User: One acidic residue stands out on this target, an aspartate at the end of a greasy loop. The target is a HicA family toxin from Nostocaceae, part of a type II toxin-antitoxin system, and the binder is a nanobody. Here are the sequences, numbered straight along each chain.

Target: MPQKIRELKAILQKAGFNYRPAKGSHTFWTHPLILDEPVTIAGKDGDDAPKYLEKQIKKVLNRLEELQKQSSKNDEDEA

Starting nanobody: QVQLQESGGGLVQAGGSLRLSCAASGNIDSIGDVGWYRQAPGKEREFVAAITSGGRTYYADSVKGRFTISRDNAKNTVYLQMNSLKPEDTAVYYCASSISPYWGQGTQVTVSS

The two are predicted to dock like this:
Amino acid sequence: MPQKIRELKAILQKAGFNYRPAKGSHTFWTHPLILDEPVTIAGKDGDDAPKYLEKQIKKVLNRLEELQKQSSKNDEDEA
Amino acid sequence: QVQLQESGGGLVQAGGSLRLSCAASGNIDSIGDVGWYRQAPGKEREFVAAITSGGRTYYADSVKGRFTISRDNAKNTVYLQMNSLKPEDTAVYYCASSISPYWGQGTQVTVSS
């Protein structure tokens, strides 16, 4: 079953992403280690998430995990 | 509208130093979290260093001990001090911020032997 927009937002928040409002109903989601790939989320929290967004978030979370391994000596704090 | 501009790149001999700047324009309270990334021709963009608005720093293993990221909140500017430069550090360096989705043109760093 497809995930809801609010579920994807919760996953990003738990992973340590912050967000801010953007144009229209969009939100920008960033993490200090992946500032070069912000995630833009559109739609209402109750909407089904489009497949491309689910794939994008999975990819970004995998990259974050790799970067956290490389950076663990300086920063092991969790959000 | 917030814009970021990278500066401070140039040509330097191996073992030398450069200081990059990432400055925010506009009427803003904070530049936010800032990270530096670099891309050499034919290679993927790689993470270099980041500093949060609270002052926490992160470094890629390849630059740890040689590069220092810092911020000057009064000037809404973030700096990357690059010491002991190697030819492998040659790349276009870009800064990114949590307050803007836009990349600048970057600043070229070229390290010759």

What holds that aspartate, and what surrounds it?

Model: It is target D36, and binder R45, a framework residue, forms a salt bridge with it. Binder Y37 and W103 rest against it too. Next door, target L33 and L35 form an oily patch met by binder Y37, F47, Y58, D33 and A96. The target strand carrying S72, N74 and D75 faces CDR2, while R20 and F28 face CDR3. Both the complexes and the binding outcomes here are computed from models, not measured.

User: Take a variant with three mutations: R to I at position 56 in CDR2, and S to D at position 98 and I to R at position 99 in CDR3. Is it expected to be affinity-enhancing or affinity-reducing?

Model: Expected to be enhancing, so all three mutations enter the parent sequence. R56 gives up a salt bridge with target D75, and I56 lies against target K73 instead. D98 settles on target T30, where S98 made only slight contact. I99 had a backbone hydrogen bond to target R20; R99 now lies along R20 despite the like charge. CDR2 also gains backbone hydrogen bonds from T57 to target N74 and from Y59 to target S72. One plausible benefit is an acid placed near the basic R20, but the three mutations aren't separated.

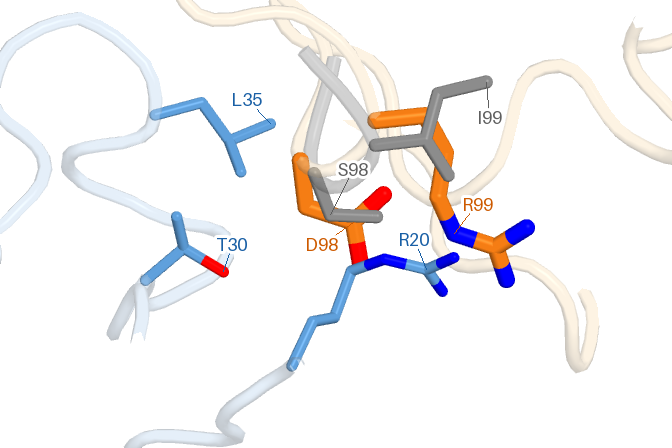
S to D at position 98 and I to R at position 99, with the old side chains in gray, the new ones in orange and target R20, T30 and L35 in blue. These views use one predicted model apiece and draw its polar contacts as dashes; the discussion ignores those that don't recur across predictions.

User: From that parent, mutate D to T at position 33 in CDR1, and T to S at position 52 and T to V at position 57 in CDR2. Is complex formation with the target favoured or disfavoured?

Model: Disfavoured, by prediction, and the parent sequence stays. T33 still reaches target L35 and adds P32. V57 keeps the backbone bond to target N74 and touches N74 and E76 with its side chain. S52, however, loses the contact T52 had with target P32. That lost contact may be the cost, since serine lacks threonine's methyl group, but this variant alone can't assign blame.

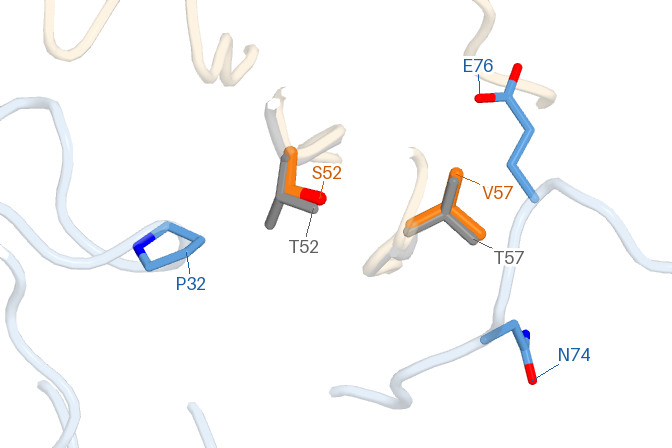
T to S at position 52 and T to V at position 57, with target P32, N74 and E76.

User: How does S to E at position 100, in CDR3, alter the interaction between the binder and the target?

Model: The interaction is predicted to be essentially unaltered, and the mutation isn't carried forward. Neither S100 nor E100 holds a steady contact with the target. A side chain pointing at nothing in particular has little to gain or lose, which probably explains the result.

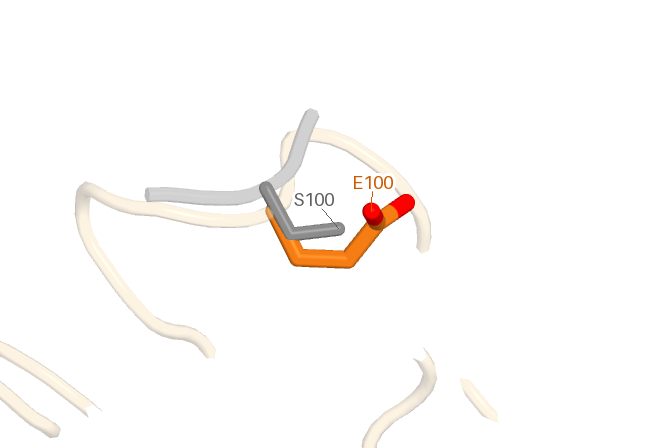
S to E at position 100, with no target residue close enough to be drawn.

User: Now D to S at position 33 in CDR1, by itself. Enhancing or reducing?

Model: Expected to be reducing, so D33 stays. In the parent sequence D33 lies against target L35, and S33 only grazes it. Serine is smaller and uncharged, so it probably covers less of the leucine. With a single mutation, the predicted loss belongs to this position.

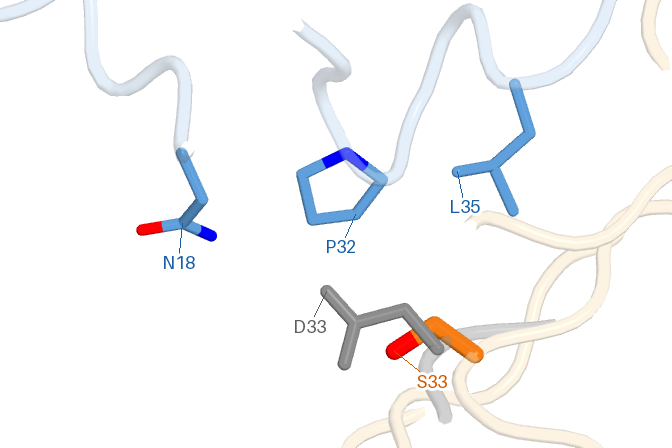
D to S at position 33, with target N18, P32 and L35.

User: Next, V to P at position 34 in CDR1, with G to D at position 54 and Y to H at position 58 in CDR2. Is complex formation favoured or disfavoured?

Model: Strongly disfavoured, according to the prediction, and none of the three is kept. The model finds no reliable arrangement for this variant, so its new contacts can't be read. In the parent sequence, Y58 covers target P32, L33 and K73, while V34 and G54 make only light contact. Histidine is smaller and more polar than tyrosine, so it may suit that oily patch less well, though any of the three could be at fault.

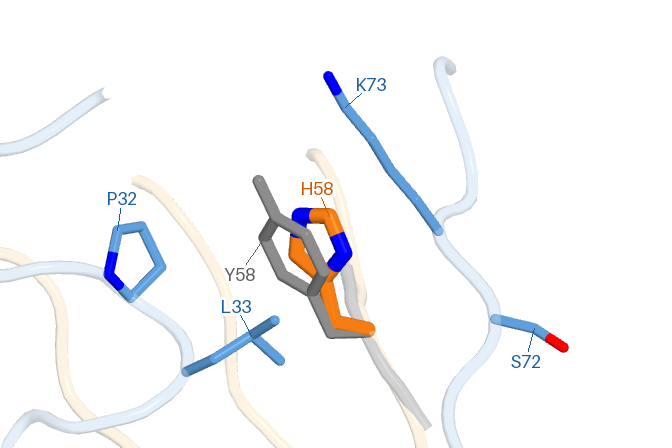
Y to H at position 58, with the variant laid onto the earlier design's pose, and target P32, L33, S72 and K73.

User: What about G to L at position 54 in CDR2, with D to L at position 98 and R to S at position 99 in CDR3? How is the interaction altered?

Model: It is predicted to be diminished, and the parent sequence is unchanged. L98 actually touches more of the target than D98 did, reaching R20, T30 and P38. S99 loses most of R99's contact with R20, L54 finds no steady partner, and binder P101 comes away from target F28. Leucine also can't offer R20 a negative charge, which may matter, but the three effects remain tangled.

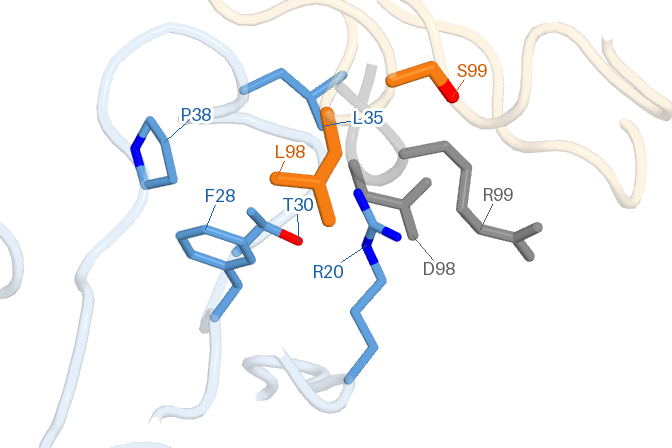
D to L at position 98 and R to S at position 99, with target R20, F28, T30, L35 and P38.

User: Try Y to S at position 59, at the end of CDR2. Enhancing or reducing?

Model: Expected to be neither, and Y59 stays. The contact here is a hydrogen bond between the binder's backbone and that of target S72, and S59 keeps it. Since the tyrosine side chain has no steady contact of its own, trimming it probably costs little.

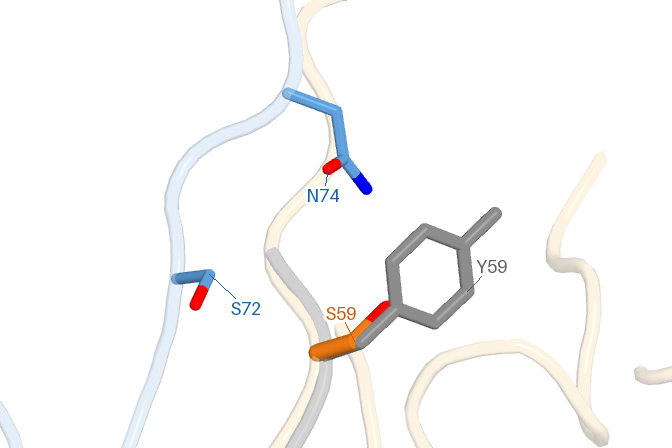
Y to S at position 59, with target S72 and N74.

User: And T to S at position 52 in CDR2, this time alone? Is complex formation favoured or disfavoured?

Model: Disfavoured, the model predicts, so T52 is retained. S52 loses its hold on target P32. Binder A50 moves onto that proline, but binder P101 loses its contact with target F28. The likeliest reason is the missing methyl group, which leaves less nonpolar surface for P32. This also shows that the mutation is unfavourable without the partners it had earlier.

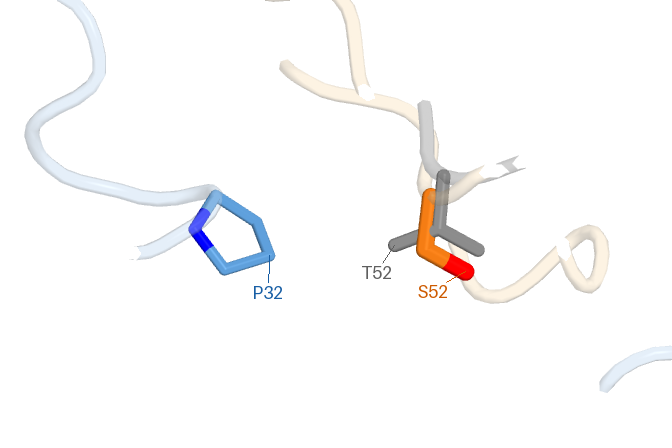
T to S at position 52, with target P32.

User: Consider three CDR2 mutations together: G to L at position 54, I to F at position 56 and Y to S at position 58. What happens to the interaction?

Model: It is predicted to be greatly diminished, and none is adopted. The modelled complex is too uncertain to show where the new side chains go. What is at stake is clearer: I56 rests on target K73, and Y58 spans P32, L33 and K73. Serine is far too small to replace that tyrosine's coverage, a probable contributor, though the variant doesn't isolate it.

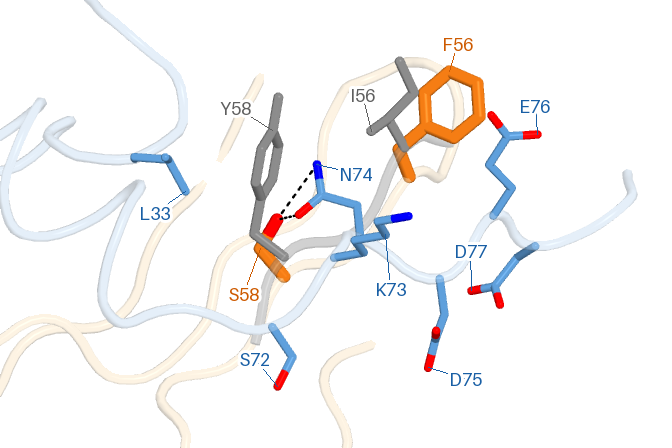
I to F at position 56 and Y to S at position 58, with target L33, S72, K73, N74, D75, E76 and D77.

User: Suppose A becomes S at position 50 and Y becomes F at position 59, both in CDR2, while S becomes I at position 97 in CDR3. Enhancing or reducing?

Model: Neither is expected, and the parent sequence stands. The S50 side chain gains a hydrogen bond to the backbone of target P32, F59 keeps the backbone bond to S72, and I97 touches L35 as lightly as S97 did. The new bond brings no predicted benefit, perhaps because it merely replaces bonds to water.

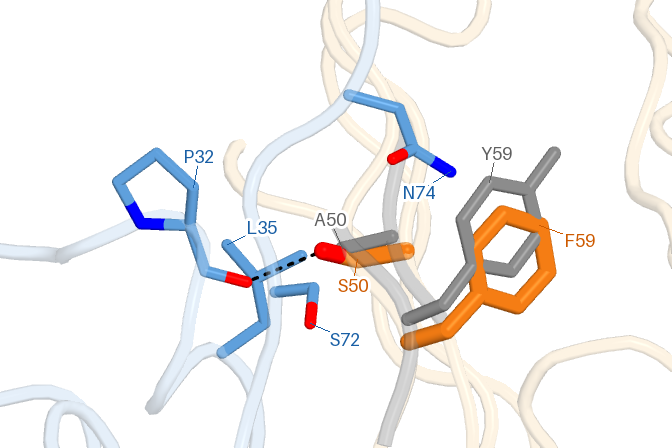
A to S at position 50 and Y to F at position 59, with target P32, L35, S72 and N74.

User: Now G to Y at position 35 in CDR1, G to V at position 55 in CDR2 and S to T at position 97 in CDR3. Favoured or disfavoured?

Model: Complex formation is predicted to be strongly disfavoured, and all three are dropped. No trustworthy placement emerges. In the parent sequence these small residues sit close to the target with light contacts, G35 and S97 near L35 and G55 near E76. Added bulk, above all a tyrosine in place of a glycine, may not fit, but the contacts can't confirm it.

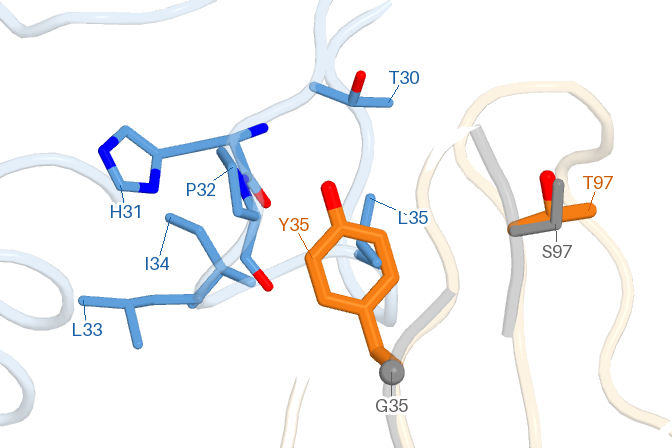
G to Y at position 35 and S to T at position 97, with the variant laid onto the earlier design's pose, and target T30, H31, P32, L33, I34 and L35.

User: Then T to H at position 57 and Y to W at position 59 in CDR2, with S to R at position 100 in CDR3. How does this alter the interaction?

Model: The interaction is predicted to be enhanced, and all three mutations join the parent sequence. H57 and W59 both keep their backbone hydrogen bonds, to target N74 and S72. W59 also lays its side chain over S72 and N74, which Y59 did not. R100 has no steady contact yet. Tryptophan's larger aromatic surface is a reasonable explanation, but the credit is shared among three mutations.

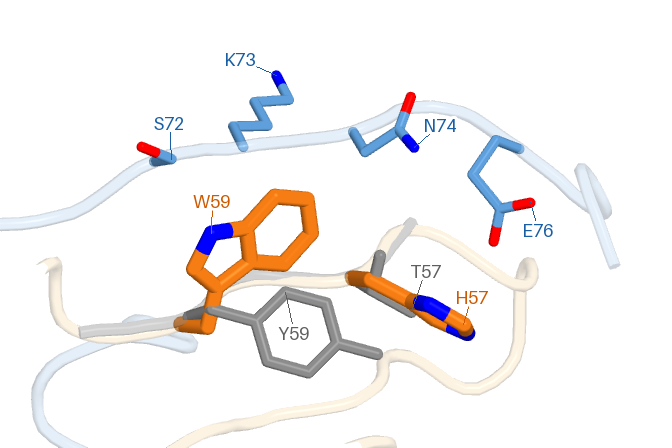
T to H at position 57 and Y to W at position 59, with target S72, K73, N74 and E76.

User: With those in place, is P to Y at position 101 in CDR3 expected to enhance or reduce affinity?

Model: Expected to be enhancing, and Y101 is carried forward. Oddly, Y101 has no steady contact itself, where P101 just brushed target P38. The visible change is next door: binder R100 now lies against target F28. A positive charge on an aromatic ring is a favourable pairing, so the benefit may be indirect.

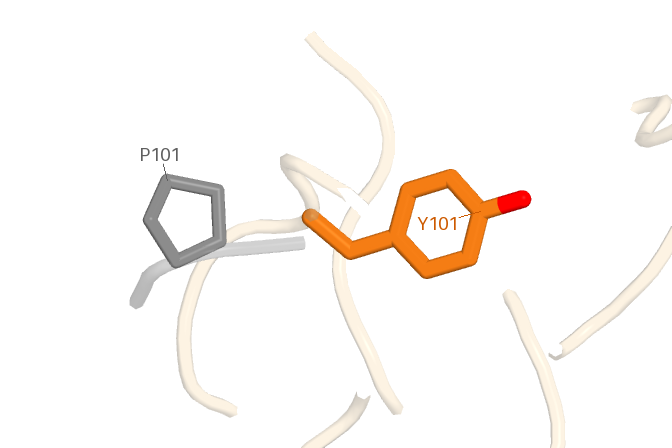
P to Y at position 101, with the old binder laid onto the new pose and no target residue close enough to be drawn.

User: From this parent, A to L at position 96, at the start of CDR3. Does it favour or disfavour the complex?

Model: It disfavours it, on the model's prediction, so A96 stays. L96 reaches both target L35 and D36, and Y101 picks up F28 and P38. But binder Y37 loses its packing against L35 and D36, and R45 loses its packing against D36. The larger side chain probably crowds out neighbours that were already doing the job.

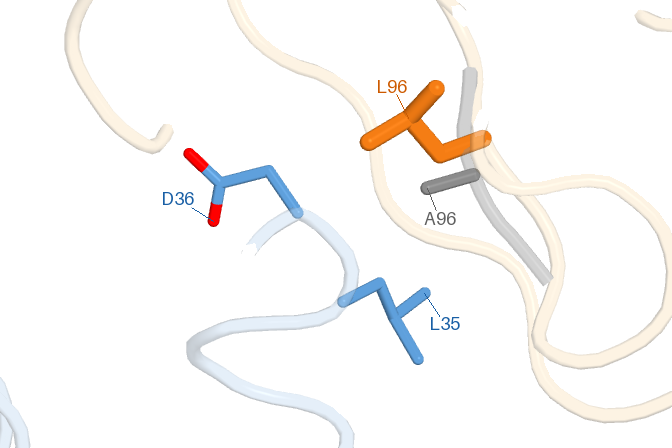
A to L at position 96, with target L35 and D36.

User: How about V to M at position 34 in CDR1, with D to L at position 98 and R to V at position 100 in CDR3?

Model: The interaction is predicted to be greatly diminished, and nothing is carried over. The variant has no dependable modelled pose. In the current parent, D98 forms a salt bridge with target R20, and R100 lies on A22 and F28. Leucine and valine carry no charge, so the salt bridge cannot survive. That is a likely part of the loss, though M34 is not ruled out.

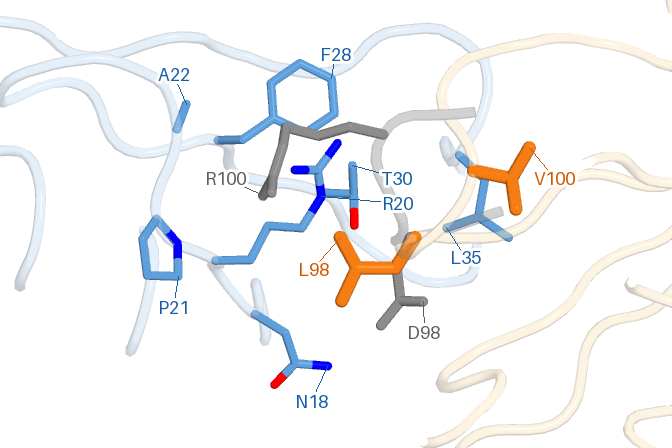
D to L at position 98 and R to V at position 100, with target N18, R20, P21, A22, F28, T30 and L35.

User: Put F in place of D at position 33 in CDR1 and of T at position 52 in CDR2, and P in place of G at position 55 in CDR2. Enhancing or reducing?

Model: Expected to be strongly reducing, and the parent sequence is kept. The complex can't be modelled with any confidence. Before the change, D33 lightly meets target P32 and L35, T52 rests on P32, and G55 shares a backbone hydrogen bond with E76. Two phenylalanines may simply be too large for this close-fitting spot, but the three mutations can't be told apart.

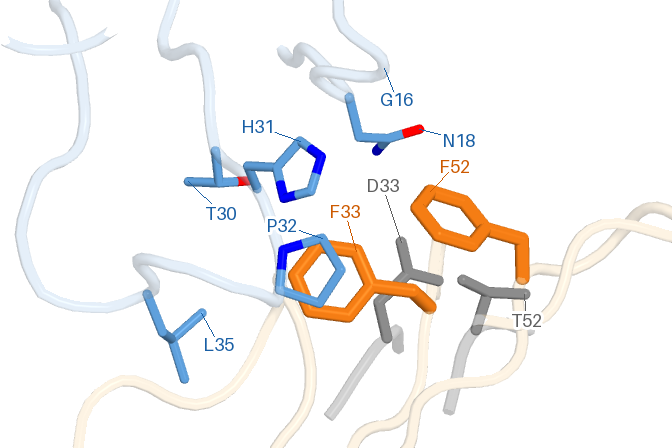
D to F at position 33 and T to F at position 52, with target G16, N18, T30, H31, P32 and L35.

User: Next, V to F at position 34 and G to L at position 35 in CDR1, with I to T at position 56 in CDR2. Is the complex favoured or disfavoured?

Model: Strongly disfavoured, by prediction, and all three are left out. Again the modelled interface is too unsure to interpret. V34 and G35 touch target L35 only lightly in the parent sequence, while I56 lies on K73 and D75. Larger side chains in CDR1 may push the surfaces apart, and T56 offers less nonpolar surface than I56, so the cause stays open.

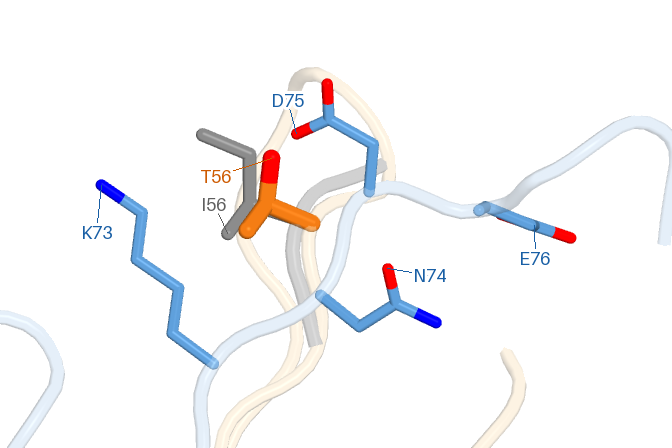
I to T at position 56, with the variant laid onto the earlier design's pose, and target K73, N74, D75 and E76.

User: What does G to Y at position 54 in CDR2 do to the interaction?

Model: It is predicted to leave the interaction about the same, and G54 remains. Neither residue has a steady contact with the target. Binder Y37 does lose its packing on L35, yet the predicted outcome hardly moves. Y54 probably points away from the target, where its size neither helps nor hurts.

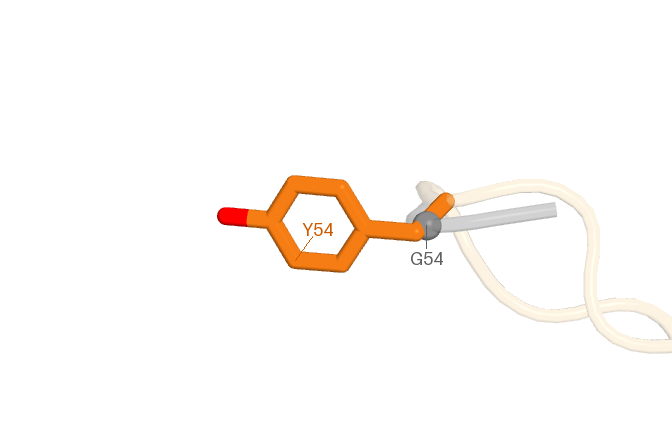
G to Y at position 54, with no target residue close enough to be drawn.

User: Finally for CDR2 and CDR3 together: W to Y at position 59, D to A at position 98 and R to E at position 100. Enhancing or reducing?

Model: Expected to be strongly reducing, and the parent sequence holds. Y59 keeps the backbone bond to target S72 but loses W59's packing on S72 and N74. A98 has no salt bridge with R20, and E100 no longer reaches A22 or F28. Y101 gains F28 and P38, without rescuing the variant. Losing the charge pair with R20 is probably costly, though three contacts go at once.

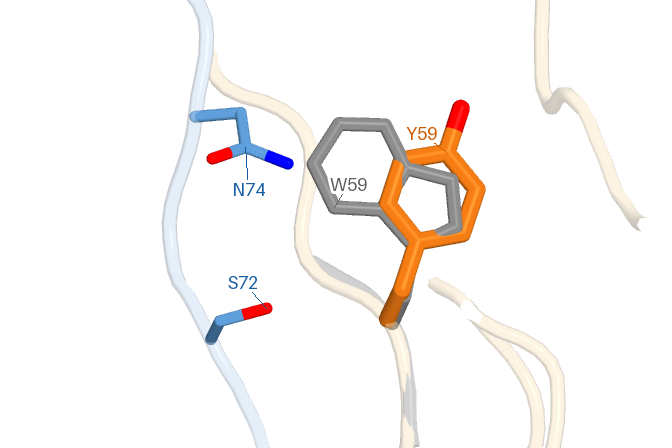
W to Y at position 59, with target S72 and N74.

User: So which design is best overall, and what does this target want from a binder?

Model: The best is the parent sequence as it stands after P to Y at position 101. It carries I56, H57, W59, D98, R99, R100 and Y101, and is predicted to be far better than the start, with moderate confidence in its interface.

Final nanobody: QVQLQESGGGLVQAGGSLRLSCAASGNIDSIGDVGWYRQAPGKEREFVAAITSGGIHYWADSVKGRFTISRDNAKNTVYLQMNSLKPEDTAVYYCASDRRYYWGQGTQVTVSS

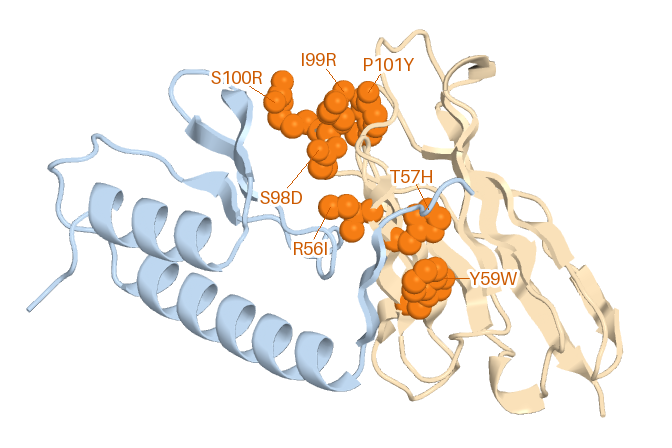
The whole final complex, with the target in pale blue, the binder in pale orange and the side chains that differ from the start as orange spheres.

For the loop from target P32 to D36, the predictions favor keeping the framework set of Y37, F47, R45 and W103: aromatics for the leucines, and a positive charge for D36. None of these was varied. They also favor D33 and T52, since serine alone is unfavourable at either, and a small A96, since leucine there is unfavourable.

Along the target strand from S72 to E76, they favor backbone hydrogen bonding from CDR2, with a broad aromatic at 59. Serine or phenylalanine is tolerated there in the earlier parent, and tryptophan arrives in a favourable group. Y58 and I56 look worth keeping, but their replacements were only tested in groups.

Near target R20 and F28, they favor an acid at 98 and arginine at 100, again on grouped evidence, plus tyrosine at 101, which is favourable alone. R99 is less certain, because it sits beside a like charge.

What to avoid, as far as the predictions go, is losing the negative charge at 98 or adding bulk at 34, 35 and 55, although those warnings also come from grouped mutations. Position 54 accepts tyrosine but gains nothing from it.